The target is a Rieske 2Fe-2S domain-containing protein from Euryarchaeota.

Target sequence: MREKIIGRIEDFPEGRGTGVKLGGLKIAVFNIDGKLYAIHDSCPHKHAPLHESGTNRYNSEKCGGTFLGEIDLELKMIKCPWHGLRFDLETGESPVLKRKIPVYNVVVREDGEVAVVV

Starting antibody Fv, numbered sequentially along each chain: VH: QVQLQQSGPELVRPGASVKISCKASGYDFANDPMNWVKQRPGQGLEWIGWIDPYSGKTKYNEKFKGKATLTVDKSSSTAFMQLSSLTSEDSAVYFCATTIFHGMEYWGQGTTVTVSS VL: DIVMTQAAFSNPVTLGTSASISCRSSKSLLDSGGNIRLYWYLQRPGQSPQLLIYRLSNRYSGVPDRFSGSGSGTDFALRISRVEAEDVGVYYCGQDLRNTVTFGTGTKLELK

Predicted complex (target, then binder):
């Protein structure tokens, strides 16, 4: 079990996804009510960057141009910005797809550093 | 195409319970929460709550806690709402509605519940 | 709870002219992702509601371009240019912050 630092708690705003790269590994980190969730930052369907879910940055989609996915704060799920597939932030499971997204345990250290267990 | 088909009208007595259904087709039922909305005659829309078919989790408008109970049957792609201890104030049209991408995009046709002595 | 306020009636309009329907929220509808989570629905007589506008100003698929949404802070408006007979009905604003939904009380659009 290895902890690898990905930033500080201040780098992960509540209610948003933040993309982090750790070597060749892409990680999306979501802050929901002060708790951090980390998943692989690529939708298994079409490789959408999942950290962009819920962001008002639109234009990456031809149909409508305004579809940005969703962060479901109550269910602790995200909805892919491209095709609306949902993923559980704790398990990586989708209600629809049979494949899971890798999830990572997050450690917030006493000094405010944030690490993932890889 | 997405379709939400609700069960037919209900005429029930005060104090009884009623269970209405909303059968979904044309999308992956488990992927998105189902909402329920009340509309009394000549009045506006009131959100009752939602249920997530994947997890079974629910959230209710505080006004409807103890009145409405939301459930699903994933195998039949059907959502249910049970209303208990019925009074005349429960006489309304009840809609199911789902959010797939943006807001409540798809609505059932409505189920009229009439509470009459 | 977020309260959404609408007047019960719009000013009656003549076919082909414009109408404006106002909605006010009791608090900001801005989410942490920068989305204003305001929606507009139309309920025509005898029909289920239908989505017109999502996230403040985006027209839902199939909605004519004569419908537009706007607003800032807690004050919002739906504008309908070139009103047609099929536009008659009750217009509801709604919000869904933190998956908790509230609707405005509805504004009835009437023709002169």
């Amino acid at each position: 079990m290895r902890e690898k630092i990905i930033g500080r708690i201040e780098d992960f705003p509540e209610g948003r996804g933040t993309g982090v790269k750790l070597g060749g590994l892409k990680i999306a980190v979501f802050n929901i009510d002060g708790k951090l969730y980390a998943i692989h930052d690529s939708c298994p369907h079409k490789h959408a960057p999942l950290h962009e879910s819920g962001t008002n940055r639109y234009n990456s989609e031809k149909c409508g141009g305004t579809f940005l996915g969703e962060i479901d704060l109550e269910l602790k799920m995200i909805k892919c910005p491209w095709h609306g597939l949902r993923f559980d932030l704790e398990t990586g499971e989708s209600p629809v797809l049979k494949r899971k997204i890798p999830v990572y345990n997050v450690v917030v250290r006493e000094d405010g550093e944030v690490a993932v267990v890889v | 195409q997405v379709q939400l088909q609700q069960s037919g009208p209900e005429l029930v007595r005060p104090g009884a319970s009623v269970k209405i259904s909303c059968k979904a087709s044309g999308y992956d039922f488990a992927n998105d929460p189902m909402n329920w909305v009340k509309q009394r005659p000549g009045q506006g829309l009131e959100w009752i709550g939602w249920i997530d078919p994947y997890s079974g989790k629910t959230k209710y408008n505080e006004k409807f806690k103890g009145k409405a109970t939301l459930t699903v049957d994933k195998s039949s792609s059907t959502a249910f709402m049970q209303l208990s201890s019925l009074t005349s104030e429960d006489s309304a049209v009840y809609f199911c509605a789902t959010t797939i991408f943006h807001g409540m995009e798809y609505w059932g046709q409505g189920t009229t519940v009439t509470v009459s002595s | 709870d977020i309260v959404m306020t609408q007047a019960a009636f719009s000013n009656p309009v003549t076919l082909g002219t414009s109408a404006s329907i106002s909605c006010r929220s009791s608090k900001s509808l801005l989410d942490s992702g920068g989305n204003i989570r305001l929606y507009w629905y139309l309920q025509r007589p005898g029909q289920s509601p239908q989505l017109l506008i999502y996230r403040l100003s985006n027209r839902y698929s199939g909605v004519p371009d004569r419908f537009s949404g706007s607003g800032s802070g807690t004050d919002f408006a739906l504008r309908i240019s070139r009103v047609e007979a099929e536009d008659v009905g009750v217009y509801y604003c709604g919000q869904d912050l933190r998956n908790t939904v509230t609707f405005g009380t509805g504004t009835k659009l009437e023709l002169k």

All structures and binding effects here are computed, and none has been tested experimentally.

The first candidate combines VH I100Y and VL R98E, and predicted binding is weaker. In CDR-H3, the tyrosine lies against target F67 and K79 but loses the backbone hydrogen bond to K79. In CDR-L3, the arginine's salt bridges to target D33 and E74 and its contact with L73 disappear. An acid probably suits that acidic patch poorly, though either mutation could be responsible.

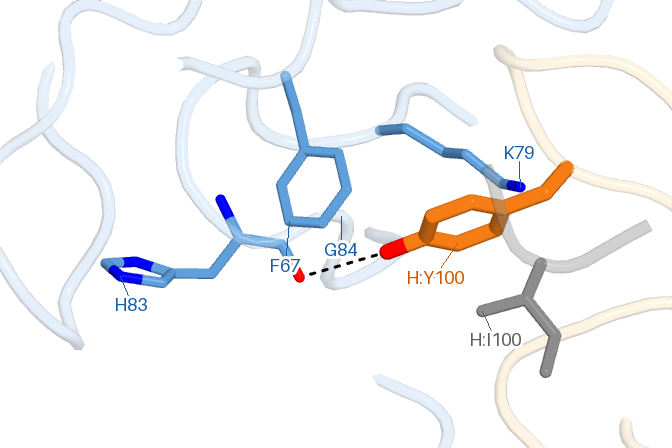
VH I100Y beside target F67 and K79, with the old side chain gray, the new one orange and target residues blue. Here and below, any dashes link polar atoms that lie close in one sampled model; the discussion ignores those that don't recur across predictions.

VL N99D makes the modelled interaction much weaker. The CDR-L3 asparagine rests against target E74, whereas the aspartate variant cannot be placed reliably. Repulsion from target E74 and nearby D72 is a plausible cause.

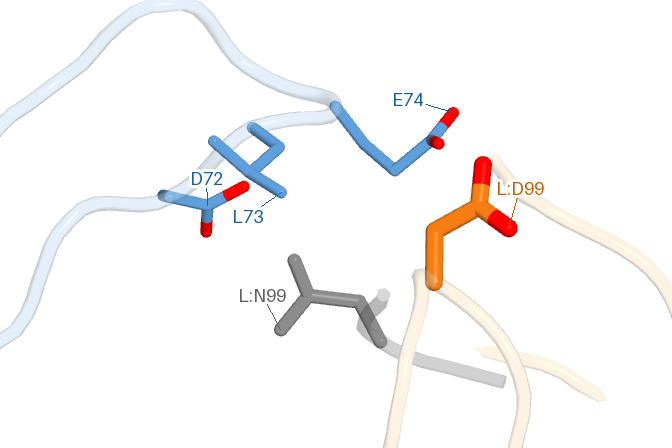
VL N99D laid onto the earlier design's pose, near target D72, L73 and E74.

With VH D32N, predicted binding is essentially unchanged. This CDR-H1 position trades salt bridges to target K79 and R86 for a hydrogen bond to K79, so a neutral polar group appears sufficient. The starting sequence remains the working design.

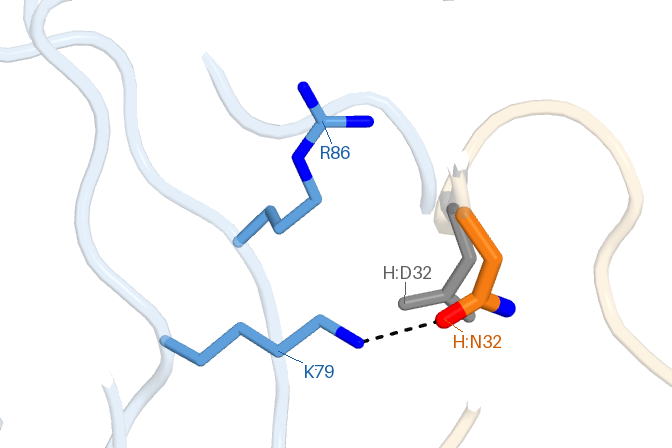
VH D32N with target K79 and R86.

The VH Y54L candidate is predicted to bind more weakly. The CDR-H2 tyrosine contacts target M77 and P95 and hydrogen-bonds to E93, while leucine touches only P95 and R86. VH N31 and VH I100 also lose backbone hydrogen bonds, despite new contacts elsewhere. The site seems to favor a long ring with a polar tip.

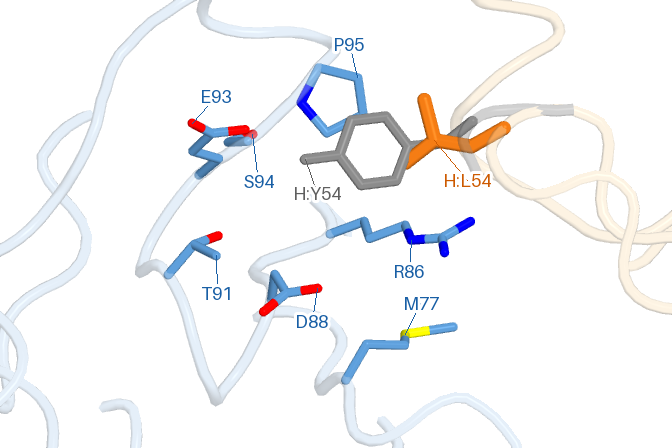
VH Y54L among target M77, R86, E93 and P95.

Together, VH N31S and VL N99I are far inferior by the score. No dependable pose emerges. The original VH N31, in CDR-H1, hydrogen-bonds to the backbone of target G84 and R86 and nestles against R86 and V96. Serine may be too short for this, and isoleucine may suit the acidic surroundings of VL 99 poorly, but the effects cannot be separated.

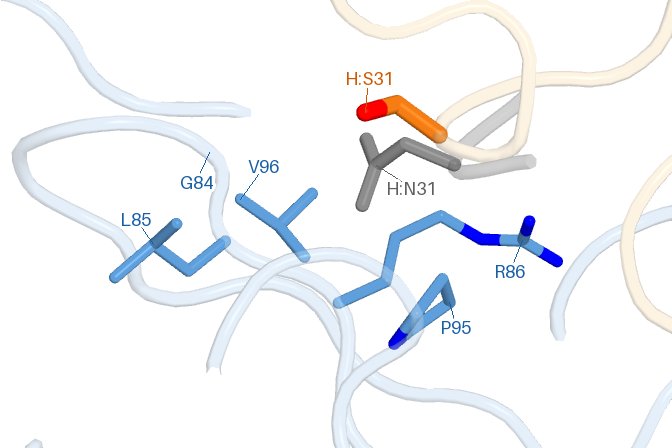
VH N31S with target G84, R86 and V96.

Pairing VH T99I with VL G34S leaves the modelled interaction about the same. VH 99 only grazes target K79 either way, and VL 34 keeps its hydrogen bond to target N56, which uses the backbone and needs no particular side chain. VL S32 gains a contact with target R16, but neither mutation is kept.

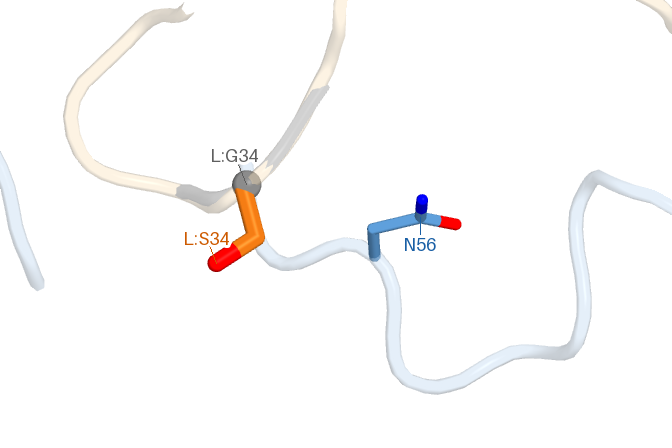
VL G34S next to target N56.

After VH D52N, predicted binding is much weaker, and the complex has no trustworthy arrangement. The CDR-H2 aspartate simply leans on target L75, which does not explain the loss. Since asparagine is nearly the same size, the charge or hydrogen-bonding pattern probably matters.

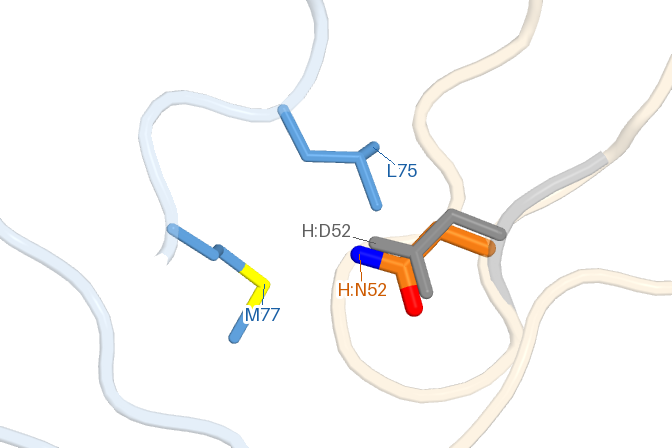
VH D52N near target L75 and M77.

The candidate carrying VH K59L and VL S32D is inferior by the score. Leucine gives up the CDR-H2 salt bridge to target E74. In CDR-L1, aspartate loses serine's hydrogen bond to the target G15 backbone and brings a negative charge near E14. VL R98 also loses its bridge to target E74, although VH K57 gains one. Both mutations plausibly worsen the charge match.

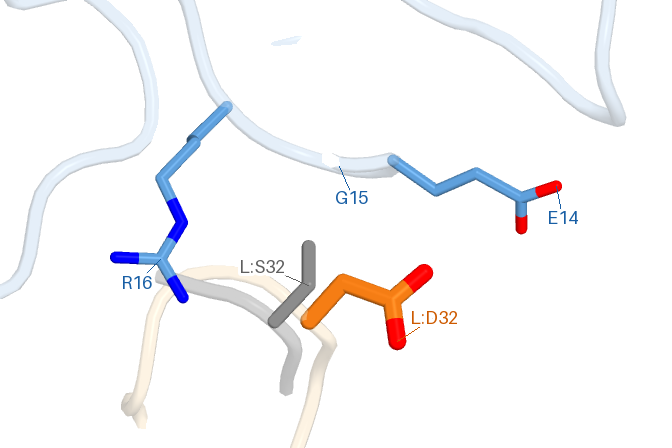
VL S32D beside target E14, G15 and R16.

On its own, VH N31Y weakens the modelled interaction greatly. The model finds no convincing pose. A bulky ring probably cannot reproduce the way the small amide fits against the backbone of target G84 and R86.

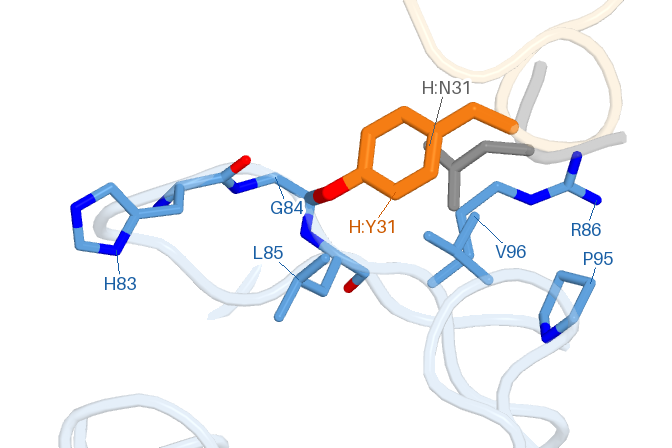
VH N31Y with target H83, G84, R86 and V96.

With VH A30W and VH Y54H, the Fv is predicted to bind more weakly. Tryptophan makes fuller contact with target P95 than alanine does, but histidine retains only P95, losing M77 and the hydrogen bond to E93. This echoes VH Y54L, though the tryptophan may share the blame.

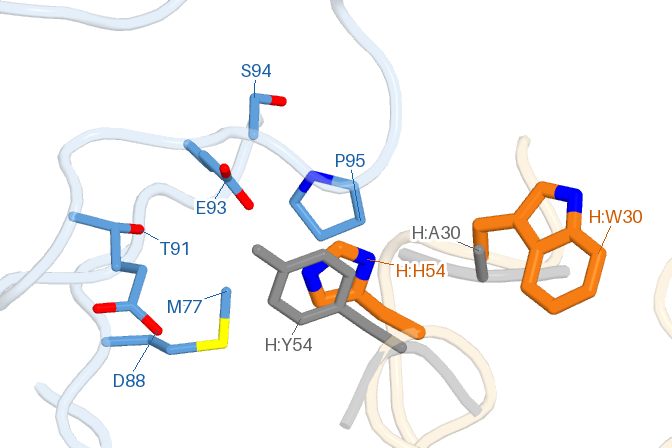
VH Y54H and VH A30W around target M77, E93 and P95.

Combining VH N31D and VH H102Y gives much weaker predicted binding. The pose becomes uncertain, so neither the VH N31 hydrogen bonds nor the contact of VH H102 with target F67 can be followed. Aspartate lacks the amide's ability to donate to backbone carbonyls, a possible cause alongside the larger CDR-H3 ring.

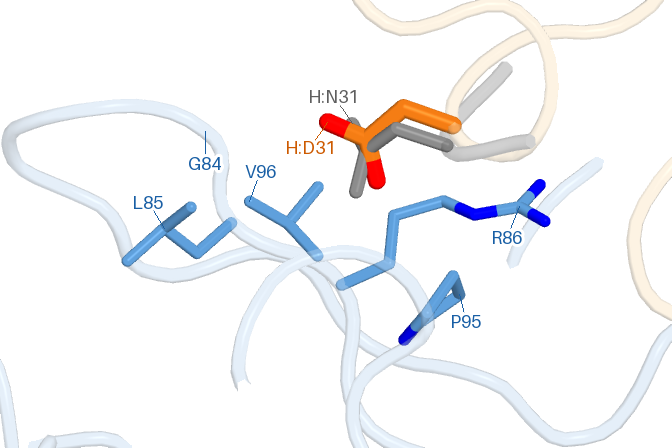
VH N31D near target G84, R86 and V96.

VH F101H with VL S32G makes the modelled interaction stronger. In CDR-H3, histidine keeps phenylalanine's contact with target F67 but not H83. Glycine loses the hydrogen bond to target G15 and only brushes E14, G15 and R16. These sparser contacts do not explain the gain, and neither mutation can be credited alone. Both enter the working design.

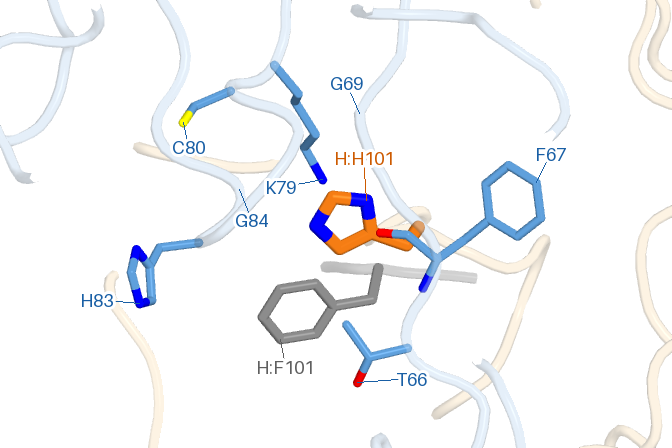
VH F101H among target F67, K79 and H83.

On that background, VH D32N plus VL N99S is superior by the score. VH 32 again swaps its salt bridge to target K79 for a hydrogen bond, while the serine exchanges contact with target E74 for a hydrogen bond to D72. A small, neutral donor should suit these acids. The earlier indifference to VH D32N hints that serine helps, but the background differs. The working design takes both mutations.

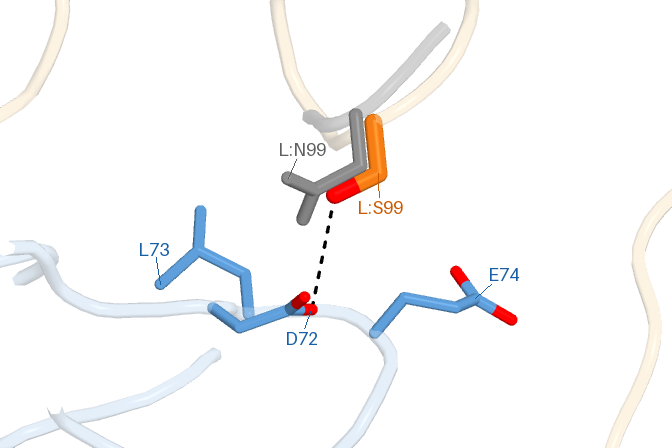
VL N99S with target D72, L73 and E74.

Predicted binding becomes much weaker with VH H102V and VL R98D. The variant has no reliable placement. Valine removes the ring that meets target F67, and aspartate replaces an arginine that pairs with target D33 and touches L73. Charge reversal is again a suspect, but it is not isolated.

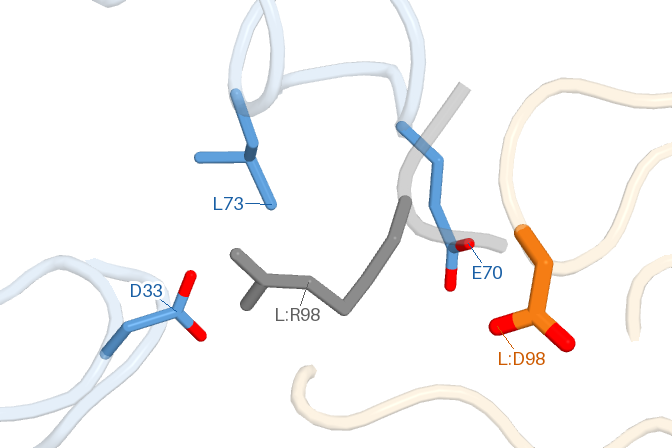
VL R98D near target D33, E70 and L73.

The VH E105D candidate is predicted to bind more tightly. Neither acid makes a lasting target contact. Elsewhere in CDR-H3, VH H101 gains contact with target L68, VH H102 loses its contact with F67, and VH I100 loses its backbone hydrogen bond to K79. The benefit may be indirect, through loop shape. This mutation joins the working design.

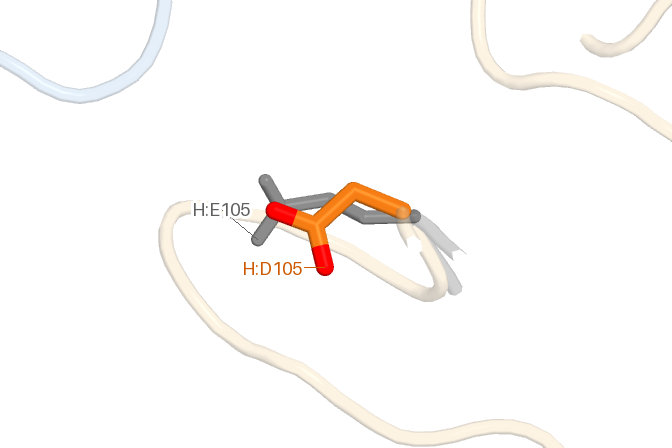
VH E105D, with no target residue close enough to be drawn.

VL R98M yields a weaker modelled interaction. Methionine forms no salt bridges to target D33 and E74 and scarcely reaches L73. As a lone mutation, it supports what the acidic replacements suggest: this position needs positive charge as well as length.

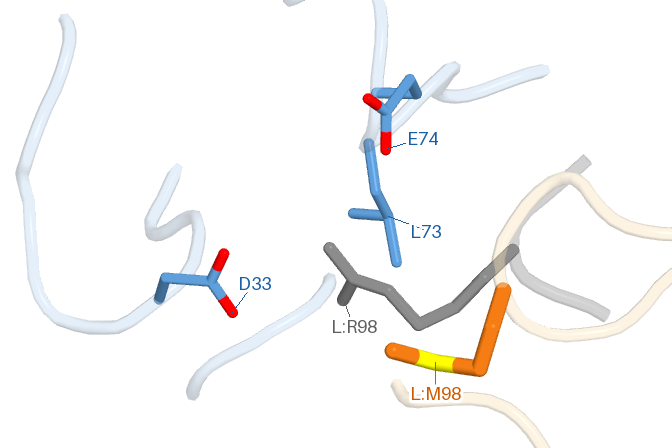
VL R98M with target D33, L73 and E74.

Adding VH N31Y and VL G32L is far inferior by the score. This time the tyrosine is placed, bonding to the target H83 backbone and touching G84, L85 and V96, but asparagine's side-chain bonds to G84 and R86 are gone. Leucine contacts target E14 and loses glycine's backbone hydrogen bond to R16. VL G34 also lets go of target N56, and VL R98 of E74, while VH H102 gains contacts. The earlier VH N31Y result implicates tyrosine without clearing leucine.

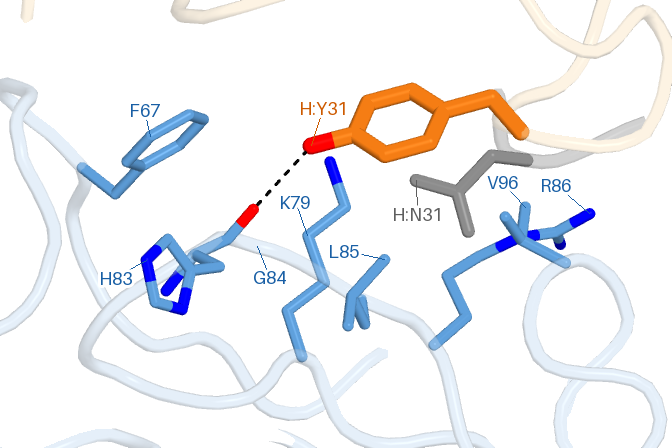
VH N31Y among target H83, G84, L85, R86 and V96.

The best design carries VH D32N, F101H and E105D with VL S32G and N99S. Its predicted binding is much stronger than that of the starting Fv, and its interface is modelled with confidence.

Final design: VH: QVQLQQSGPELVRPGASVKISCKASGYDFANNPMNWVKQRPGQGLEWIGWIDPYSGKTKYNEKFKGKATLTVDKSSSTAFMQLSSLTSEDSAVYFCATTIHHGMDYWGQGTTVTVSS VL: DIVMTQAAFSNPVTLGTSASISCRSSKSLLDGGGNIRLYWYLQRPGQSPQLLIYRLSNRYSGVPDRFSGSGSGTDFALRISRVEAEDVGVYYCGQDLRSTVTFGTGTKLELK

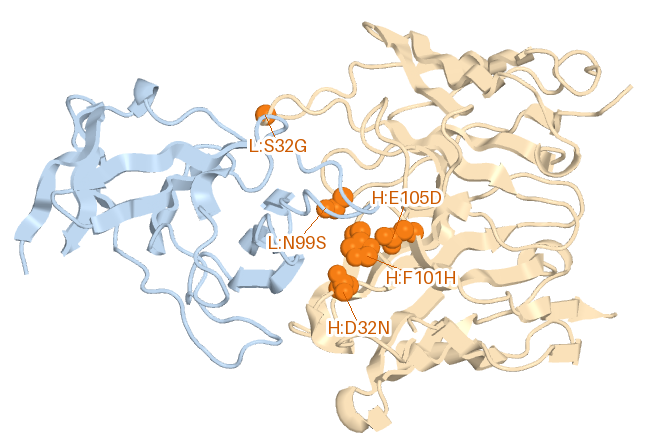
The final complex, with the target pale blue, the binder pale orange and side chains that differ from the start as orange spheres.

The predictions favor a binder that meets the target's acidic residues with positive charge: VL R98 at D33 and E74, VH K59 at E74, and the unvaried VL R37 and VL R55 at E70. Beside target D72, they favor a small, neutral hydrogen-bond donor such as VL S99.

Around target G84 and R86, the preference is for the amide of VH N31 and the acid of VH D52. The latter forms a salt bridge to R86 in the final model, which may explain its sensitivity. VH Y54 supplies the ring and hydroxyl that span target M77, P95 and E93, while a neutral amide at VH 32 suffices for target K79.

The best model also sets histidines at VH 101 and 102 beside target L68, with the shorter acid at VH 105 away from the interface. Glycines at VL 32 to 34 offer backbone hydrogen bonds to target R16 and N56, though serine appears tolerated at VL 34. The predictions argue against acids at VL 32, 98 or 99, against neutralizing VL R98 or VH D52, and against replacing VH N31 or VH Y54, even when the substitute makes new contacts.